# Nanobody contacts on a BON domain-containing protein

The target, a BON domain-containing protein from Motilibacter (possibly just one domain of it): MSNWLTTARGNLVNLEQCVSIYVEQVPSDGAWGLRAEVVAGPANTVLGLGRFADEASARLALDAVRKRVAGLTSAHLDLRDEPSNW

The starting nanobody: EVQLVESGGGVVQPGGSLRLSCAASGSFDSLYAMAWYRQAPGKQRELVALITDEGSTKSADSVKGRFTISRVNAKDTVYLQMNSLRPEDTALYYCYMEATARGEFYEYWGQGTLVTVSS

The site combines target strands, carrying Thr7, Asn11, Arg35 and Thr45 to Gly48, with loops carrying Arg9, Pro27, Ser28 and Asn44. The binder's CDR3 runs alongside the stretch from Asn44 to Gly48, pairing backbone with backbone, while CDR2 meets the Pro27 loop. Numbering is sequential along each chain, not an antibody scheme.

All structures and effects here are computed predictions, and real binding may differ. Each variant is made from and compared with the parent, the best design so far. Substitutions are always in the binder.

## CDR3 along the target strand

What does Y96F/E104D/F105Y do?

Result: Predicted affinity rises, and this variant becomes the parent. Binder Phe96 rests on target Pro27 as tyrosine did. The shorter Asp104 keeps the hydrogen bonds to target Thr7 and Asn11, while Tyr105 retains the backbone pairing with target Gly48 and adds packing on Trp86. That addition may help, but no substitution is tested alone.

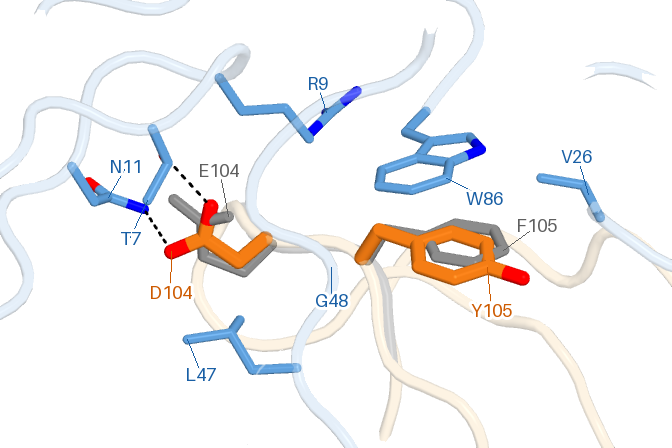
E104D and F105Y near target Thr7, Asn11, Gly48 and Trp86, with old side chains gray, new ones orange and target residues blue. Dashes in these pictures mark polar contacts in a single prediction; the text counts only contacts that most of the models share.

How does Y32M/Y105T/E107R fare?

Result: The variant is much less likely to bind, by the model, and has no reliable pose. In the parent, CDR1's Tyr32 only grazes the target, Tyr105 lies against target Trp86, and Glu107 forms a salt bridge with target Arg35. Putting arginine opposite arginine is a plausible cause, as is losing the ring at 105.

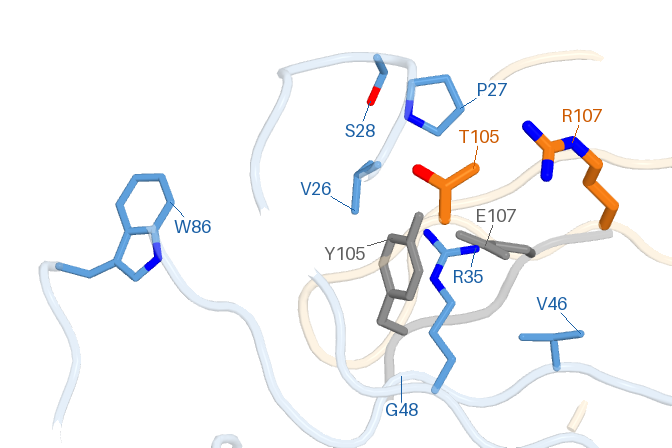
E107R and Y105T near target Arg35, Val46, Gly48 and Trp86.

What happens with G103F/D104S?

Result: Predicted affinity falls sharply, and the model cannot place the binder with confidence. The parent's Gly103 backbone bonds to target Arg9, and its Asp104 to target Thr7 and Asn11. Phenylalanine may restrict a bend that glycine allows, and serine may be too short to serve both partners.

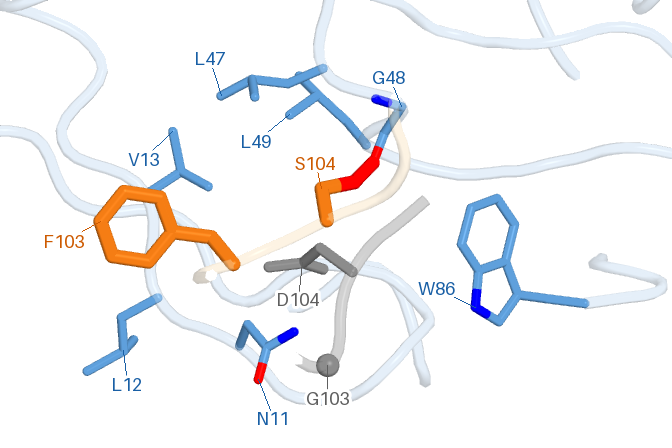
D104S and G103F near target Asn11, Leu47 and Gly48.

What follows from T100I/E107Y?

Result: Predicted affinity rises, and both substitutions are carried forward. Binder Ile100 packs against target Arg9, which threonine only brushed. Tyr107 gives up the salt bridge but lies against target Arg35, Val46 and Gly48, keeping the backbone bond to Val46. Binder Tyr105 trades target Trp86 for Arg9 and Arg51. Arginine offers a hydrocarbon stem and a flat end to pack on, which may explain why uncharged partners suit it.

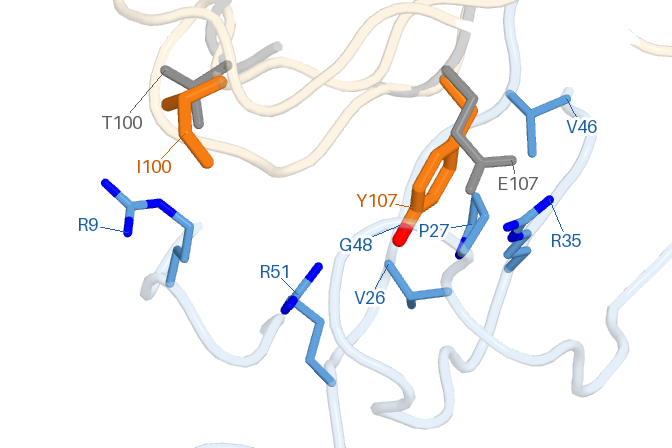
E107Y and T100I near target Arg9, Arg35, Val46 and Gly48.

How does Y105V/Y108N compare?

Result: By the model, binding becomes far less likely. Binder Val105 keeps its backbone pairing and touches target Trp86, but no longer packs on Arg9 or Arg51. Asn108 hardly reaches target Thr45, where tyrosine rested, and the binder's Trp109 loses its backbone bond to target Asn44. Removing two rings probably loosens this stretch.

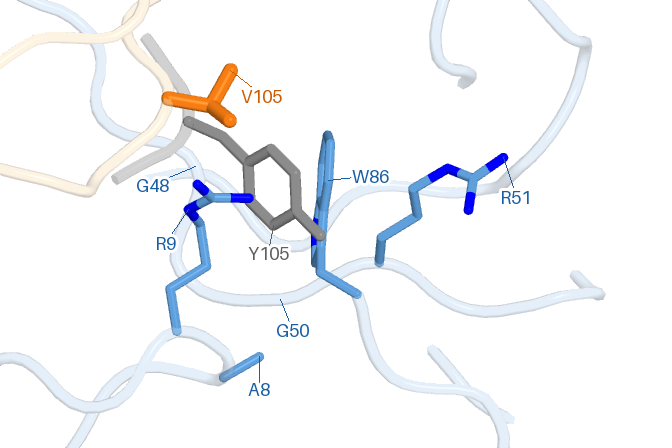
Y105V near target Arg9, Gly48, Arg51 and Trp86.

What does Y107Q do on its own?

Result: Predicted affinity falls steeply, with no dependable pose. Glutamine can form hydrogen bonds, but it lacks the broad face that binder Tyr107 lays across target Arg35, Val46 and Gly48. This single substitution suggests that the ring matters.

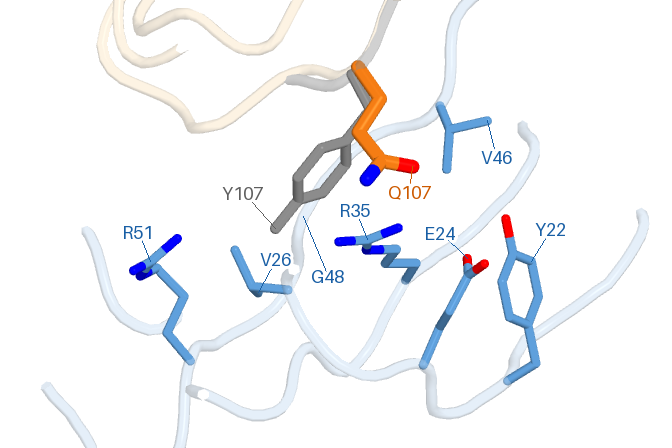
Y107Q near target Val26, Arg35, Val46 and Gly48.

And Y106M?

Result: The variant is more likely to bind, by the model, and becomes the parent. Binder Tyr106 touched target Thr45 and Leu47, whereas methionine touches only Leu47. Its neighbour Tyr105 gains contact with target Gly50. A flexible, nonpolar side chain may fit the leucine better and let the strand settle.

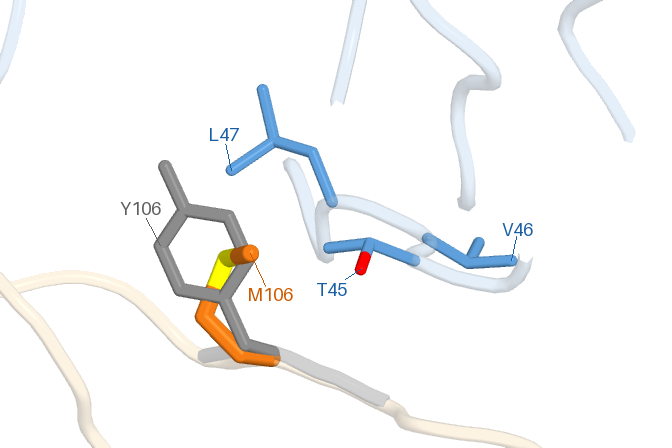
Y106M near target Thr45, Val46 and Leu47.

## Around target Arg9, Asn11, Ser28 and Arg51

What is the effect of R102D/Y105R?

Result: Predicted affinity falls a long way. Binder Asp102 lacks the backbone bond that Arg102 made to target Asn11. Arg105 loses tyrosine's packing and brings a positive charge close to target Arg51, which also loses its salt bridge with binder Glu98. Repulsion probably contributes.

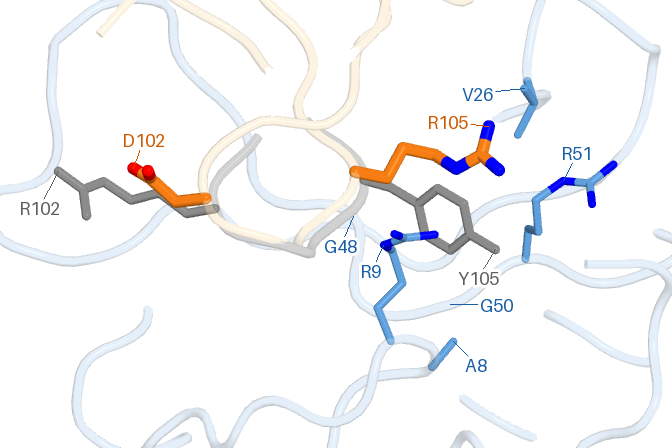
Y105R and R102D near target Arg9, Gly48 and Arg51.

What about E98N?

Result: The model makes binding much less likely and finds no convincing pose. In the parent, Glu98 hydrogen-bonds to target Ser28 and pairs with target Arg51. Asparagine is shorter and neutral, so reach, charge or both appear important.

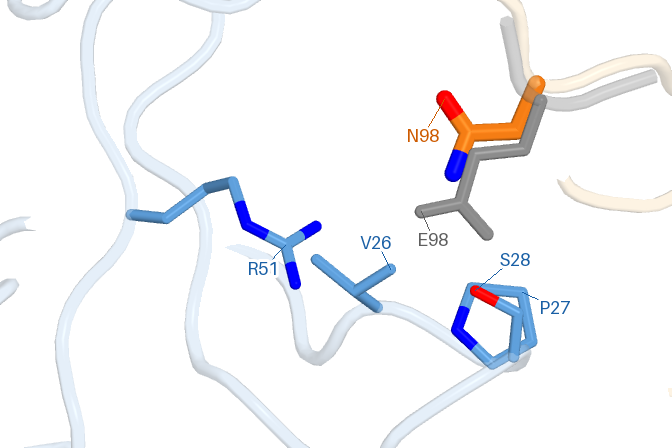
E98N near target Pro27, Ser28 and Arg51.

How does L50Q/Y105D turn out?

Result: There is a large fall in predicted affinity. In CDR2, Gln50 bonds to the backbone of target Pro27, but loses leucine's packing on target Ser28, and binder Lys58 loses its own bond to Pro27. Asp105 forms a salt bridge with target Arg9 but no longer covers Gly50 or Arg51. The new polar contacts apparently fail to repay these losses.

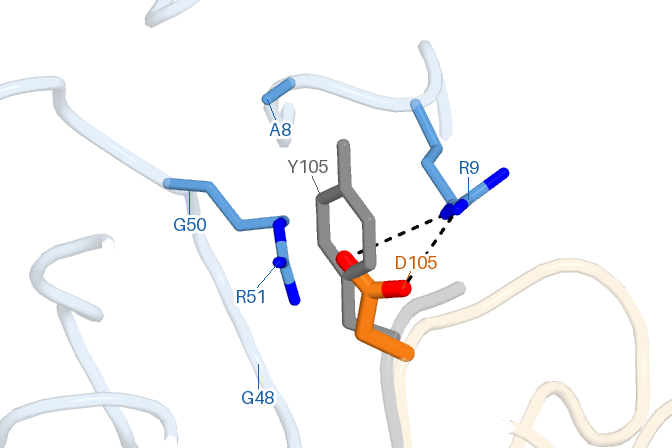
Y105D near target Arg9, Gly48, Gly50 and Arg51.

What does D104T do?

Result: Predicted affinity falls markedly. Binder Thr104 still bonds to target Asn11 but loses target Thr7, and the backbone bond from binder Arg102 to Asn11 disappears. Aspartate's two oxygens seem able to bridge partners that a single hydroxyl does not.

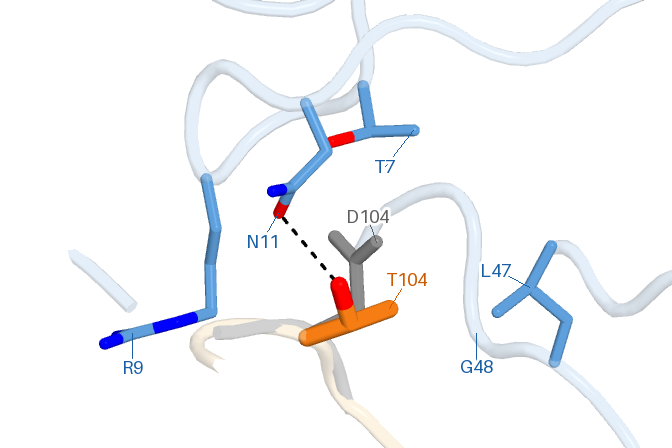
D104T near target Thr7, Asn11 and Leu47.

What happens with A33G/Y105N?

Result: Binding is less likely, by the model. In CDR1, Gly33 loses alanine's faint contact with target Ser28. Binder Asn105 keeps the backbone pairing and touches target Arg51, but gives up Arg9 and Gly50. Reduced coverage may contribute, although contacts also shift elsewhere.

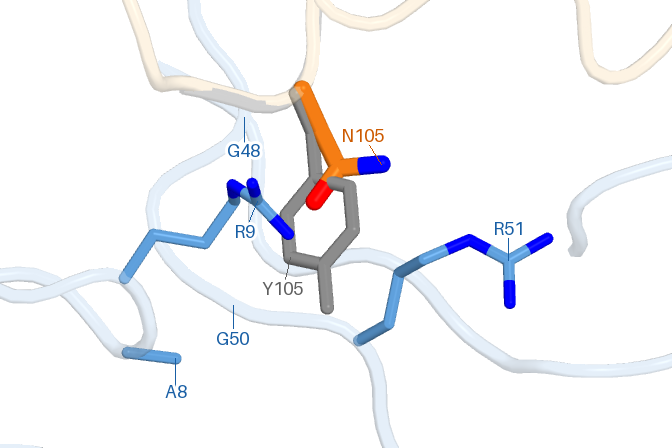
Y105N near target Arg9, Gly48, Gly50 and Arg51.

## The Arg35 face and the rim of the site

How does D104E/Y107E, restoring two starting residues, compare?

Result: Predicted affinity falls substantially. Binder Glu104 keeps both hydrogen bonds, and Glu107 regains the salt bridge to target Arg35 but does not pack on Gly48. Binder Glu98 and Arg102 lose their bonds to target Arg51 and Asn11, respectively. The charge pair seems a poor exchange for the ring, though the longer side chain at 104 may share responsibility.

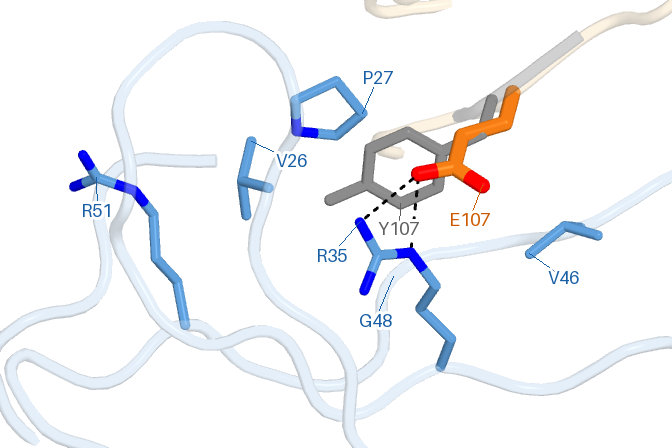
Y107E near target Arg35, Val46 and Gly48.

What comes of Y32L/F96L/Y107Q?

Result: This variant is far less likely to bind, by the model. Binder Leu32 remains peripheral, Leu96 loses phenylalanine's contact with target Pro27, and Gln107 keeps only the backbone bond to target Val46. Binder Glu98 loses its bond to target Ser28 and pairs with Arg35. Y107Q is already costly alone, so the other substitutions' effects remain uncertain.

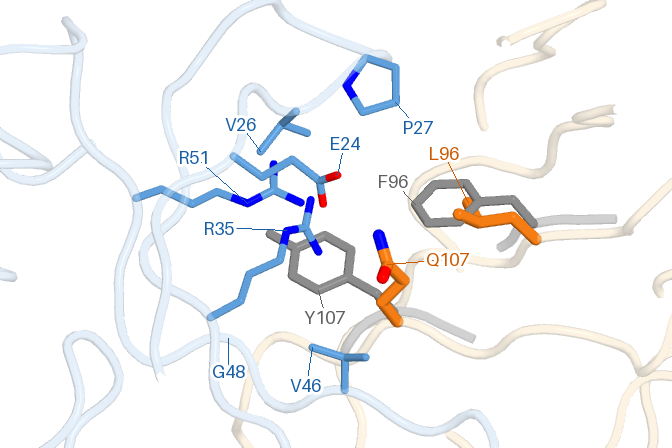
Y107Q and F96L near target Pro27, Arg35 and Val46.

What does Y107R do by itself?

Result: Predicted affinity falls heavily, and no trustworthy pose emerges. Arginine would replace the binder's ring with a positive charge beside target Arg35. Repulsion is plausible, but neutral glutamine also fares badly, so lost packing may be explanation enough.

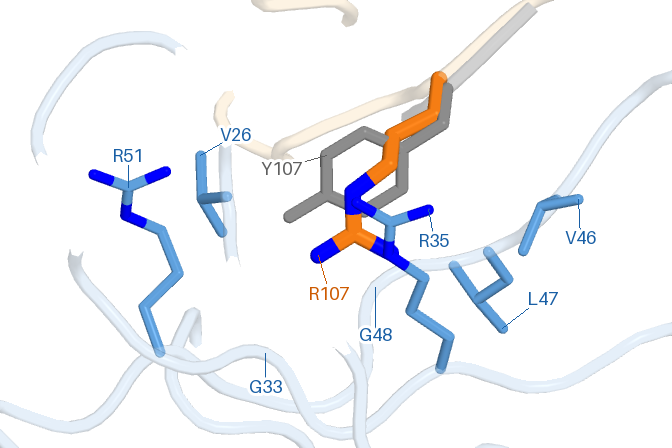
Y107R laid onto the parent's pose, near target Arg35, Val46 and Gly48.

What is the outcome of Y32D/D53S?

Result: Predicted affinity rises, and both substitutions are kept. Binder Tyr32 only skimmed target Arg51, and neither Asp32 nor CDR2's Ser53 makes a lasting target contact. The binder's Glu98 and framework Leu47 gain packing on target Pro27. Glu98 also gains a bond to the target's Ser28 backbone while losing its salt bridge to Arg51. The effect appears indirect, and the contacts do not establish its cause.

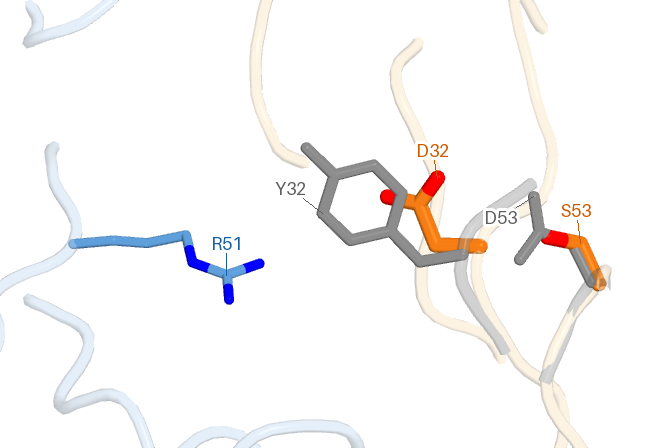
Y32D and D53S with target Arg51.

## What this target wants from a binder

The best design carries Y32D/D53S/Y96F/T100I/E104D/F105Y/Y106M/E107Y. Its interface is confidently modelled, and its predicted affinity is far above that of the start.

Its sequence: EVQLVESGGGVVQPGGSLRLSCAASGSFDSLDAMAWYRQAPGKQRELVALITSEGSTKSADSVKGRFTISRVNAKDTVYLQMNSLRPEDTALYYCFMEAIARGDYMYYWGQGTLVTVSS

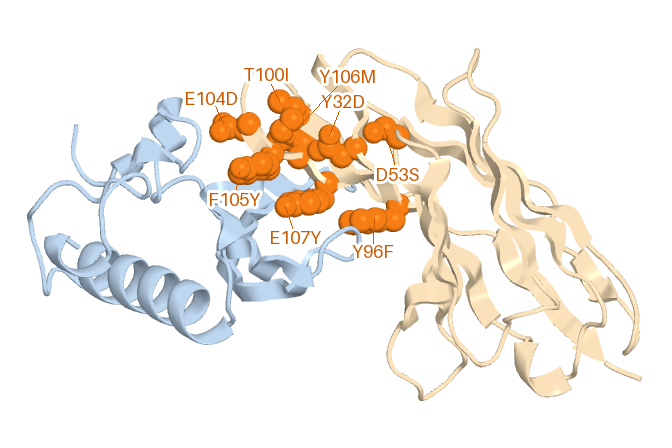
The final complex, with the target pale blue, the binder pale orange and side chains that differ from the start as orange spheres.

The predictions favor a CDR3 whose backbone pairs with target Gly48, Val46 and Asn44 through binder positions 105, 107 and 109. They favor tyrosine at 107, across target Arg35, and flexible, nonpolar methionine at 106, against target Leu47. Tyrosine also looks well suited to 105, against target Arg9 and Arg51, although its replacements all come with other substitutions.

The favored polar anchors are binder Asp104, bridging target Thr7 and Asn11, and Glu98, reaching target Ser28. With less direct evidence, the predictions support keeping binder Leu50 and Phe96 on target Pro27, Ile100 and Gly103 by target Arg9, and Tyr108 on target Thr45.

They disfavor threonine at binder position 104, asparagine at 98, positive charges facing the target's arginines, and trading the rings at 105 or 107 for smaller or polar side chains, even when a salt bridge results.